Student: The target is a nucleotidyltransferase family protein from Saganbacteria: MIMLWKWKKGEENYYEEIFNELEKNKVDYLLIGGLAVALYGIPRVTGDLDLMLNMEPQNLEKFIKVMKKMGFKPKAPVNPEDLADAKKREDWIKTKNMKVFSFQHPNNSYVLIDVMIDNPLNYQEAAEDKKLISCWGTKIYLIPKKLLIKMKKLAGRQQDLSDIEALLKSEEE

The starting nanobody, numbered sequentially like the target, is: QVQLQESGGGLVQAGGSLRLSCAASGSLSSNNVVGWYRQAPGKQREFVAISGPRSTLSAGSVKGRFTISRDNAKNTVYLQMNSLEPEDTAVYYCNVFKGLVDYWGQGTQVTVSA

Folding the sequences together gives this model.
Amino acid sequence: MIMLWKWKKGEENYYEEIFNELEKNKVDYLLIGGLAVALYGIPRVTGDLDLMLNMEPQNLEKFIKVMKKMGFKPKAPVNPEDLADAKKREDWIKTKNMKVFSFQHPNNSYVLIDVMIDNPLNYQEAAEDKKLISCWGTKIYLIPKKLLIKMKKLAGRQQDLSDIEALLKSEEE
Amino acid sequence: QVQLQESGGGLVQAGGSLRLSCAASGSLSSNNVVGWYRQAPGKQREFVAISGPRSTLSAGSVKGRFTISRDNAKNTVYLQMNSLEPEDTAVYYCNVFKGLVDYWGQGTQVTVSA
């Protein structure tokens, strides 16, 4: 399972480096989306990192520091610090129906780092039962499986329903 | 708060058909996710079918035989079960996901005799 999303030969291991930096800087996050499904043992091809962050200002500052250190830049024409500005996030949600704030690396665009900014789930409640995985010499924090299922229900696309079926079967273990 | 009441279960011979209904006490919209699950004696509850905002899916074991549908105007969810097999014997539960909460019915027994 883990081998299905290892980097291609000749490319850096983005996941390992990103999670190492998040851990080193004590960024408070939950991994969600397709990679979270894969780490629950369900075969998936995925390139993006989808994150749910603690949206407290000091945590966002830590996250932004990591993004800047690693050379990631906002996909939109804004400053990285704008992610930490609650009024700007509110404006993007209301005027542009923006659900995620994306970072990309100019030299390697295989991985987008998507941060949810319009999320109906409460971060503190979601983090109470977060799943810790030790991988690549670092810790990776996953959203609880039951909440991942809820997120998939909200999205409701065909792949999301397929993910729900697979996640429900893995609960039987 | 949504309350769910299943009906339409019973005893049926293999090869037969049943239609389960689930009446919801609150309003349903196309954004609500609805589903059917079942639990056979001694087994854990398993997924049968789900209807999301844009698509539906039936479990592989019932694909082609069971069809989920809904009538939002009547706040009712249906499960059409055709070509029933003894292995389909279980208590069938209706599920509605609304407001980030899963609501469950009390279940209706379906028994398929050889």

Tutor: Every structure and effect here comes from a computer prediction, with nothing measured.

Student: The first candidate is Asp102Glu, in the binder's CDR3. Asp102 forms a salt bridge with the target's Lys153. What happens?

Tutor: Computed binding goes down sharply, and the model finds no reliable pose. The charge is unchanged, so the extra length may fit poorly in these surroundings.

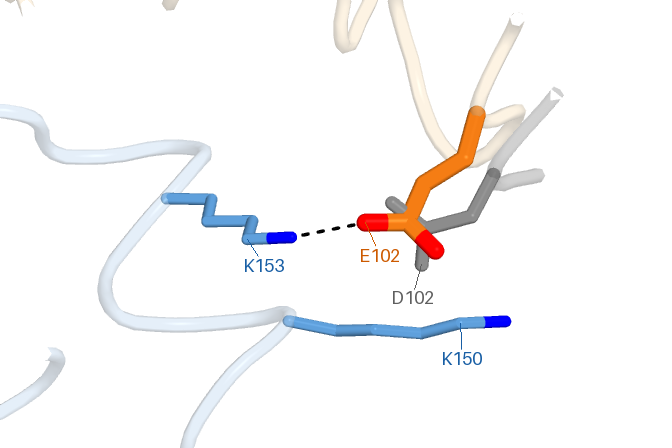
Asp102Glu is shown with the old side chain gray, the new one orange, and target Lys150 and Lys153 blue. Throughout, dashed lines are the polar contacts of just the one model drawn; the text counts only contacts that most of the models share.

Student: What about Pro53Asp + Ala59Val + Phe97Trp? On the target, Pro53 grazes Lys153 and Gly156, Ala59 grazes Glu165, and Phe97 rests against Lys150, Lys153 and Leu154.

Tutor: By the model, this is far less likely to bind. No clear pose emerges. Tryptophan may be too bulky, but its effect isn't isolated.

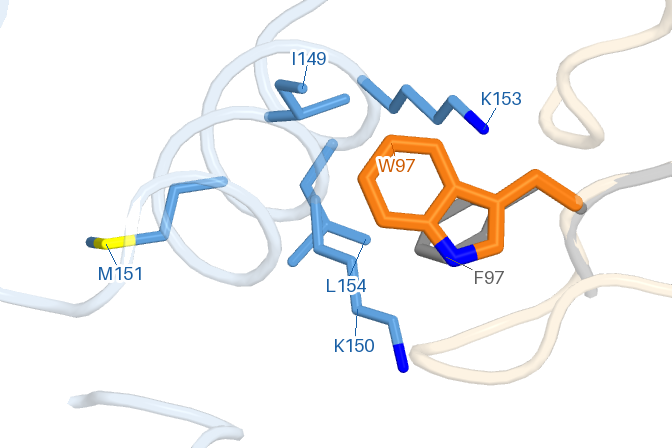
Phe97Trp is overlaid on the earlier pose beside target Lys150, Lys153 and Leu154.

Student: Gly52Ser + Phe97Leu + Asp102Trp changes that ring, the salt-bridging aspartate, and a CDR2 glycine that brushes target Leu161.

Tutor: It is predicted to bind much more weakly, without a dependable pose. Losing the ring or the charge could be responsible, as could the serine.

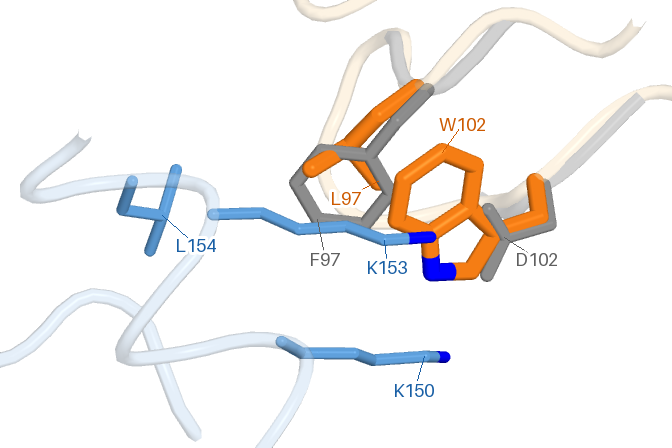
Phe97Leu and Asp102Trp are overlaid on the earlier pose near target Lys150, Lys153 and Leu154.

Student: And Arg54Ile + Phe97Met + Leu100Val? Arg54 hydrogen-bonds to the target's Ala155 backbone. Leu100 lies against Pro120, Leu121 and, like Phe97, Leu154.

Tutor: Computed binding goes down. Ile54 loses the hydrogen bond, Met97 keeps the ring's partners, and Val100 no longer reaches Leu154. Contacts shift elsewhere too, so thinner hydrophobic packing is only one possible cause.

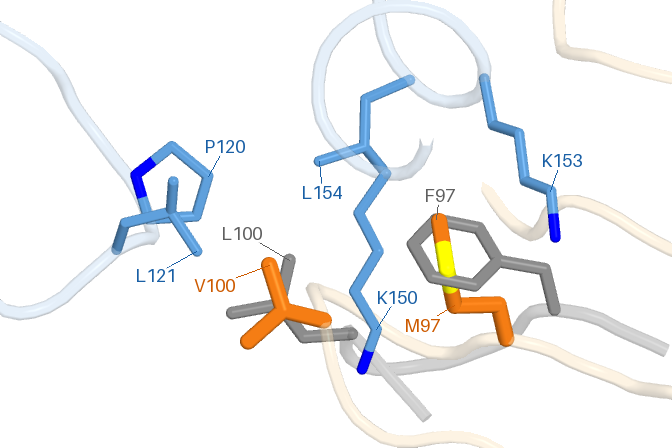
Leu100Val and Phe97Met appear with target Pro120, Leu121, Lys150, Lys153 and Leu154.

Student: What does Phe97Thr do alone, at the target's Lys150, Lys153 and Leu154 patch?

Tutor: Computed binding drops steeply, and the binder's placement is uncertain. Small, polar threonine probably cannot cover the leucine and the lysines' hydrocarbon stems.

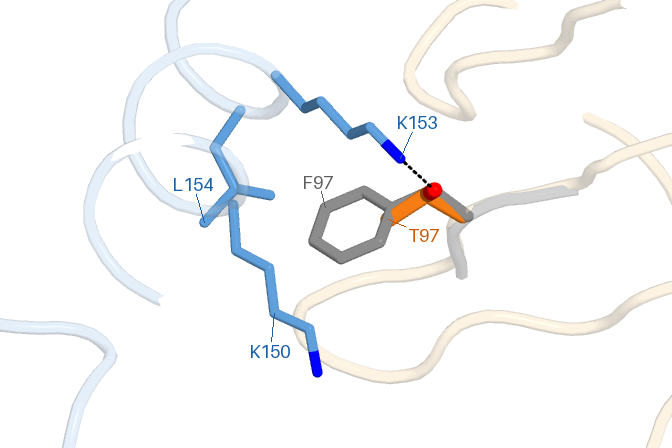
Phe97Thr is drawn with target Lys150, Lys153 and Leu154.

Student: Next is Ser55Val, in CDR2. The serine hydrogen-bonds to the target's Gly156 backbone and touches Gln158.

Tutor: The model rates it far less likely to bind and settles on no pose. Valine lacks the hydroxyl, and its branching may crowd the target backbone.

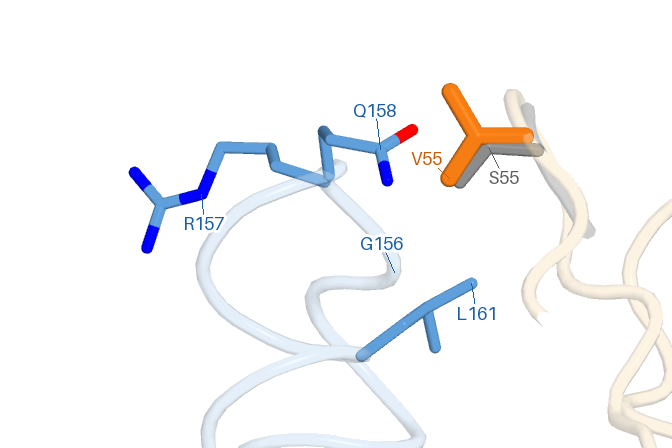
Ser55Val appears beside target Gly156, Arg157, Gln158 and Leu161.

Student: How about Asp102Trp alone, at the salt bridge to target Lys153?

Tutor: Predicted binding is much weaker, with no trustworthy pose. A large neutral ring presumably cannot replace an acid beside lysines. The starting design remains the running best.

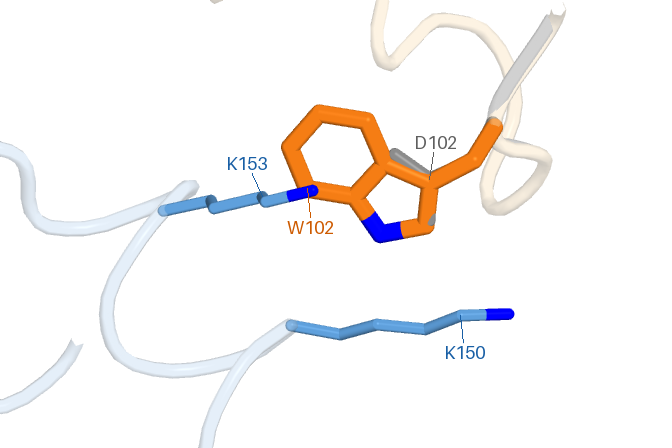
Asp102Trp is overlaid on the earlier pose with target Lys150 and Lys153.

Student: Thr56Ser changes a CDR2 residue whose backbone hydrogen-bonds to target Gln158.

Tutor: Computed binding goes up, making this the running best. The backbone bond stays, and binder Arg54 now leans on target Arg157. Dropping the methyl group may help the loop settle.

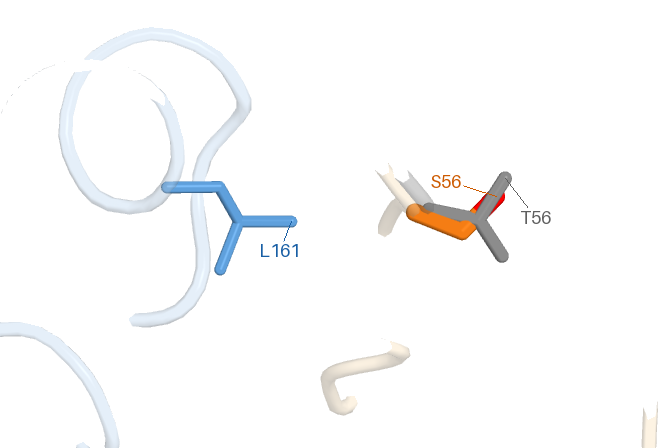
Thr56Ser is shown near target Leu161.

Student: On that background, what about Arg54Gly? The arginine bonds to the target's Ala155 backbone and lies against Arg157.

Tutor: This candidate is predicted to bind more tightly and is carried forward. Gly54 makes no lasting contact and Ser55 loses a hydrogen bond to the target's Gln158 backbone, but Pro53 now presses against target Gly156. Relieving repulsion between the arginines plausibly outweighs the losses.

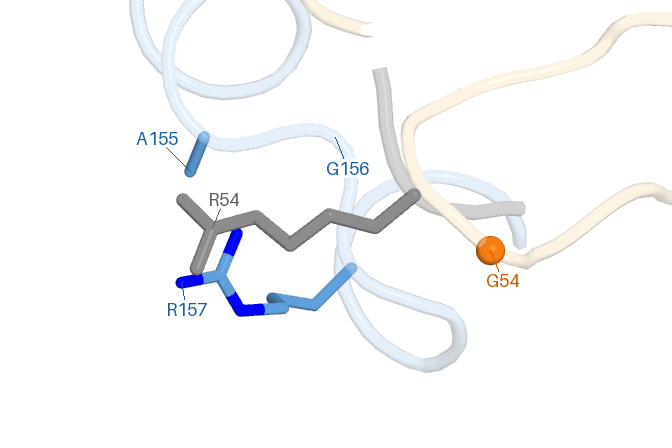
Arg54Gly appears with target Ala155, Gly156 and Arg157.

Student: Then comes Pro53Leu + Leu57Asn + Phe97Gln. Pro53 meets target Gly156, Leu57 meets Leu161 and Glu165, and Phe97 covers its lysine and leucine patch.

Tutor: Computed binding falls a long way, leaving no convincing pose. Polar amides may replace the hydrophobic packing poorly, though the proline change could also matter.

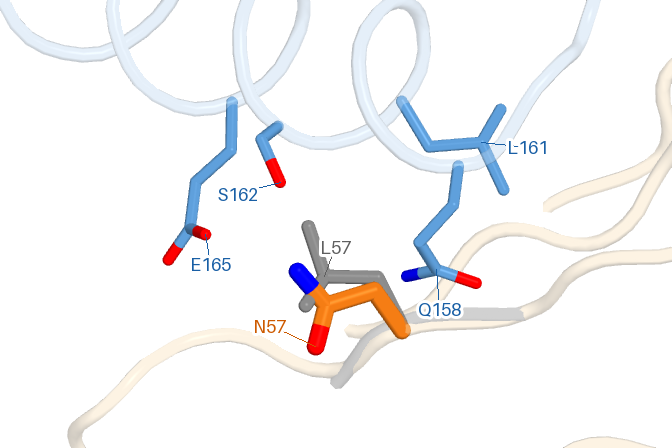
Leu57Asn is overlaid on the earlier pose near target Leu161, Ser162 and Glu165.

Student: And Val33Gln, in CDR1, where valine sits against target Lys153?

Tutor: It is predicted to bind more weakly. Glutamine still touches Lys153, so the contacts don't explain the decline.

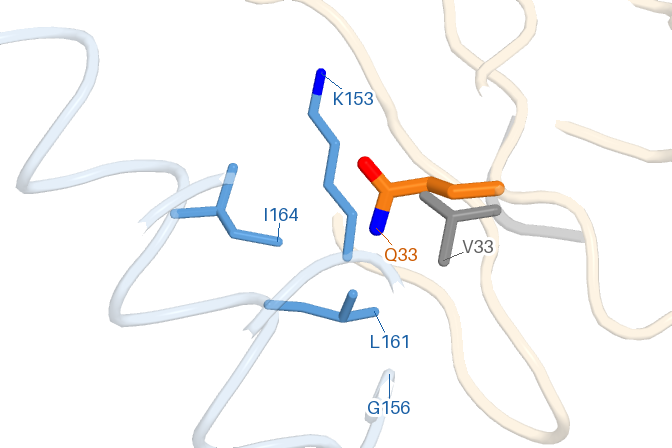
Val33Gln is drawn with target Lys153, Gly156, Leu161 and Ile164.

Student: What of Leu57Asp + Ser58Tyr + Asn95Leu? Leu57 contacts target Leu161 and Glu165, while Ser58 only skims Glu165 and Asn95 skims Lys153.

Tutor: It is much less likely to bind, by the model, which cannot place it reliably. Asp57 might repel Glu165, but the mutations aren't separated.

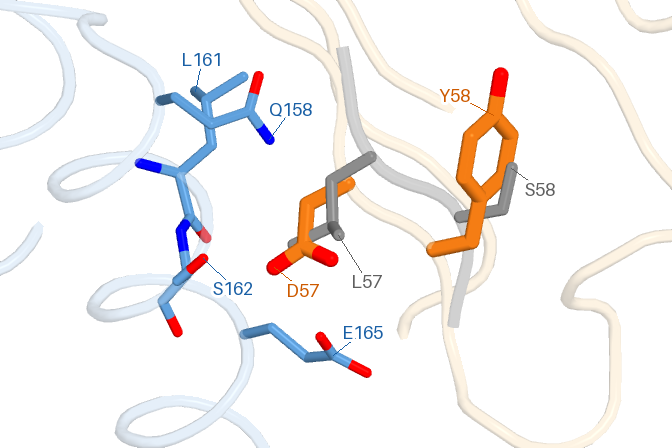
Leu57Asp and Ser58Tyr are overlaid on the earlier pose beside target Leu161 and Glu165.

Student: Leu57His + Asn95Glu + Asp102Glu revisits that leucine and asparagine, along with the aspartate paired with target Lys153.

Tutor: Computed binding goes up, and this becomes the running best. His57 lies against target Leu161, Ser162 and Glu165, hydrogen-bonding to the last. Glu95 forms a salt bridge with Lys153, and Glu102 with both Lys150 and Lys153, although Ser55 loses its bond to Gly156. Better charge pairing probably helps, but no single mutation earns the credit. Asp102Glu alone lowers computed binding in the starting design, so context evidently matters.

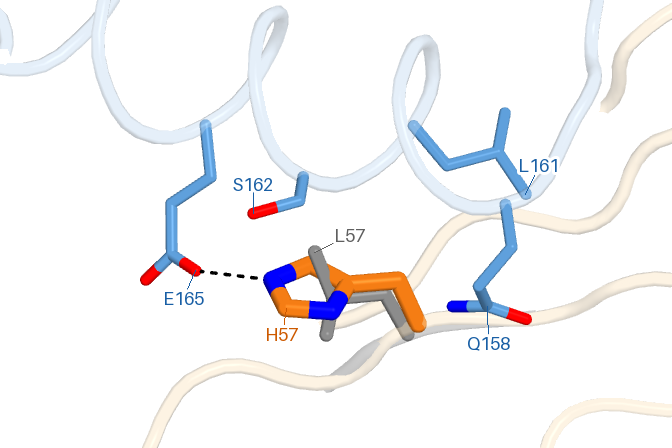
Leu57His appears with target Gln158, Leu161, Ser162 and Glu165.

Student: From there, what does Val33Lys + Ser58Trp + Phe97Met do? Val33 and Phe97 both touch target Lys153, and Ser58 grazes Glu165.

Tutor: Predicted binding is far weaker. Lys33 adds a hydrogen bond to the target's Leu154 backbone, and the other replacements keep their partners. However, the binder loses Ile50's contact with Ile164, Pro53's with Gly156, and Leu100's backbone bond to Lys150. A positive charge beside Lys153 may unsettle the interface.

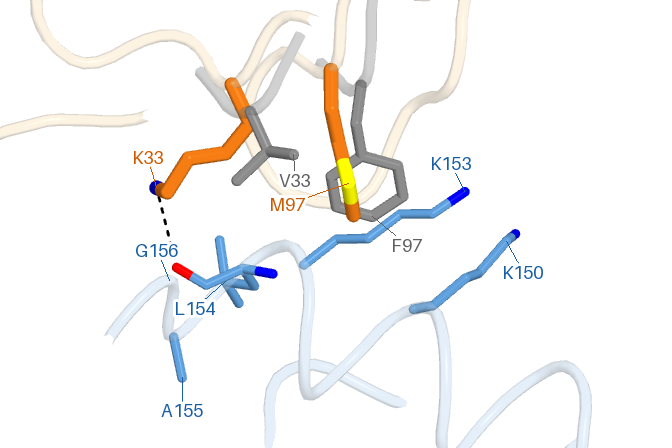
Phe97Met and Val33Lys are shown with target Lys150, Lys153 and Leu154.

Student: And Val33Ile + Gly52Asp + Ser56Leu? Val33 meets target Lys153, Gly52 brushes Gly156 and Leu161, and Ser56's backbone bonds to Gln158.

Tutor: Computed binding goes down heavily, with no credible pose. Every replacement is larger, so crowding is a reasonable guess.

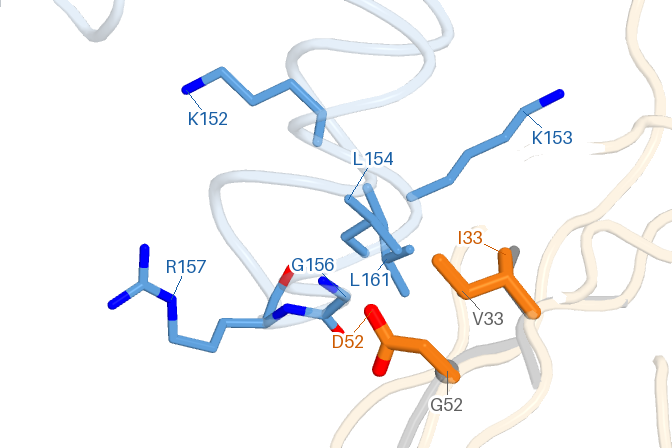
Val33Ile and Gly52Asp are overlaid on the earlier pose near target Lys153, Gly156 and Leu161.

Student: What about Phe97Leu alone, where the ring covers target Lys150, Lys153 and Leu154?

Tutor: The model finds it less likely to bind. Leucine keeps Lys153 and Leu154 but loses Lys150, and CDR2 contacts rearrange. It seems too small to span the patch.

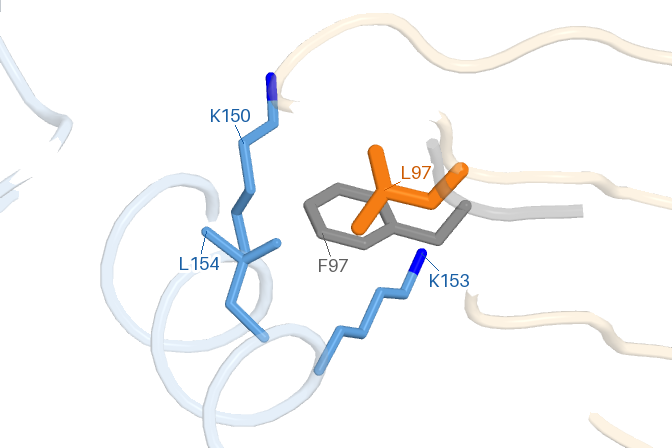
Phe97Leu is drawn beside target Lys150, Lys153 and Leu154.

Student: And Ser55Tyr, where the serine rests against target Gln158?

Tutor: It is predicted to bind much more weakly. Tyrosine hydrogen-bonds to the target's Lys153 backbone and contacts Gly156 and Leu161. Despite other gains, binder Ile50 loses Leu161 and Ile164, and Pro53 loses Gly156. The ring probably displaces its neighbours.

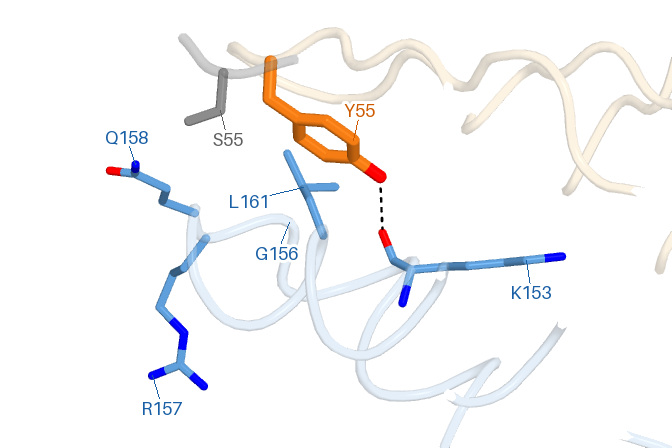
Ser55Tyr appears with target Lys153, Gly156, Gln158 and Leu161.

Student: Which design is best overall?

Tutor: The one carrying Arg54Gly + Thr56Ser + Leu57His + Asn95Glu + Asp102Glu. It has a confidently modelled interface and is predicted to bind far more tightly than the start: QVQLQESGGGLVQAGGSLRLSCAASGSLSSNNVVGWYRQAPGKQREFVAISGPGSSHSAGSVKGRFTISRDNAKNTVYLQMNSLEPEDTAVYYCEVFKGLVEYWGQGTQVTVSA

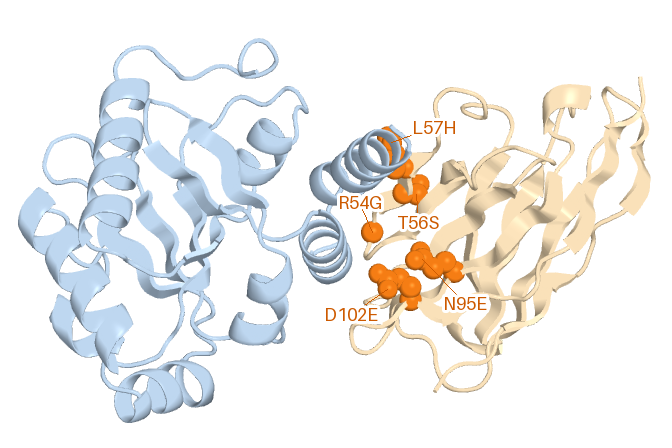
The final complex shows the target pale blue, the binder pale orange, and side chains that differ from the start as orange spheres.

Student: So what does this target want from a binder?

Tutor: Around target Lys150, Lys153 and Leu154, the predictions favor hydrophobic packing flanked by acids: the binder's Val33, Phe97 and Leu100, with Glu95 and Glu102. Those glutamates are supported only together with His57, which offers packing and a hydrogen bond at target Glu165.

Near the target's Gly156 to Gln158 stretch, they favor small residues, Gly54, Ser55 and Ser56, following Pro53. The binder's Tyr37, Phe47 and Ile50 cover the helix from Leu161 to Leu168, though no candidate varies them.

The predictions argue against replacing Phe97, enlarging Ser55, or placing glutamine at 33 or tryptophan at 102. More tentatively, they disfavor positive charge facing target Lys153 or Arg157, and negative charge facing Glu165.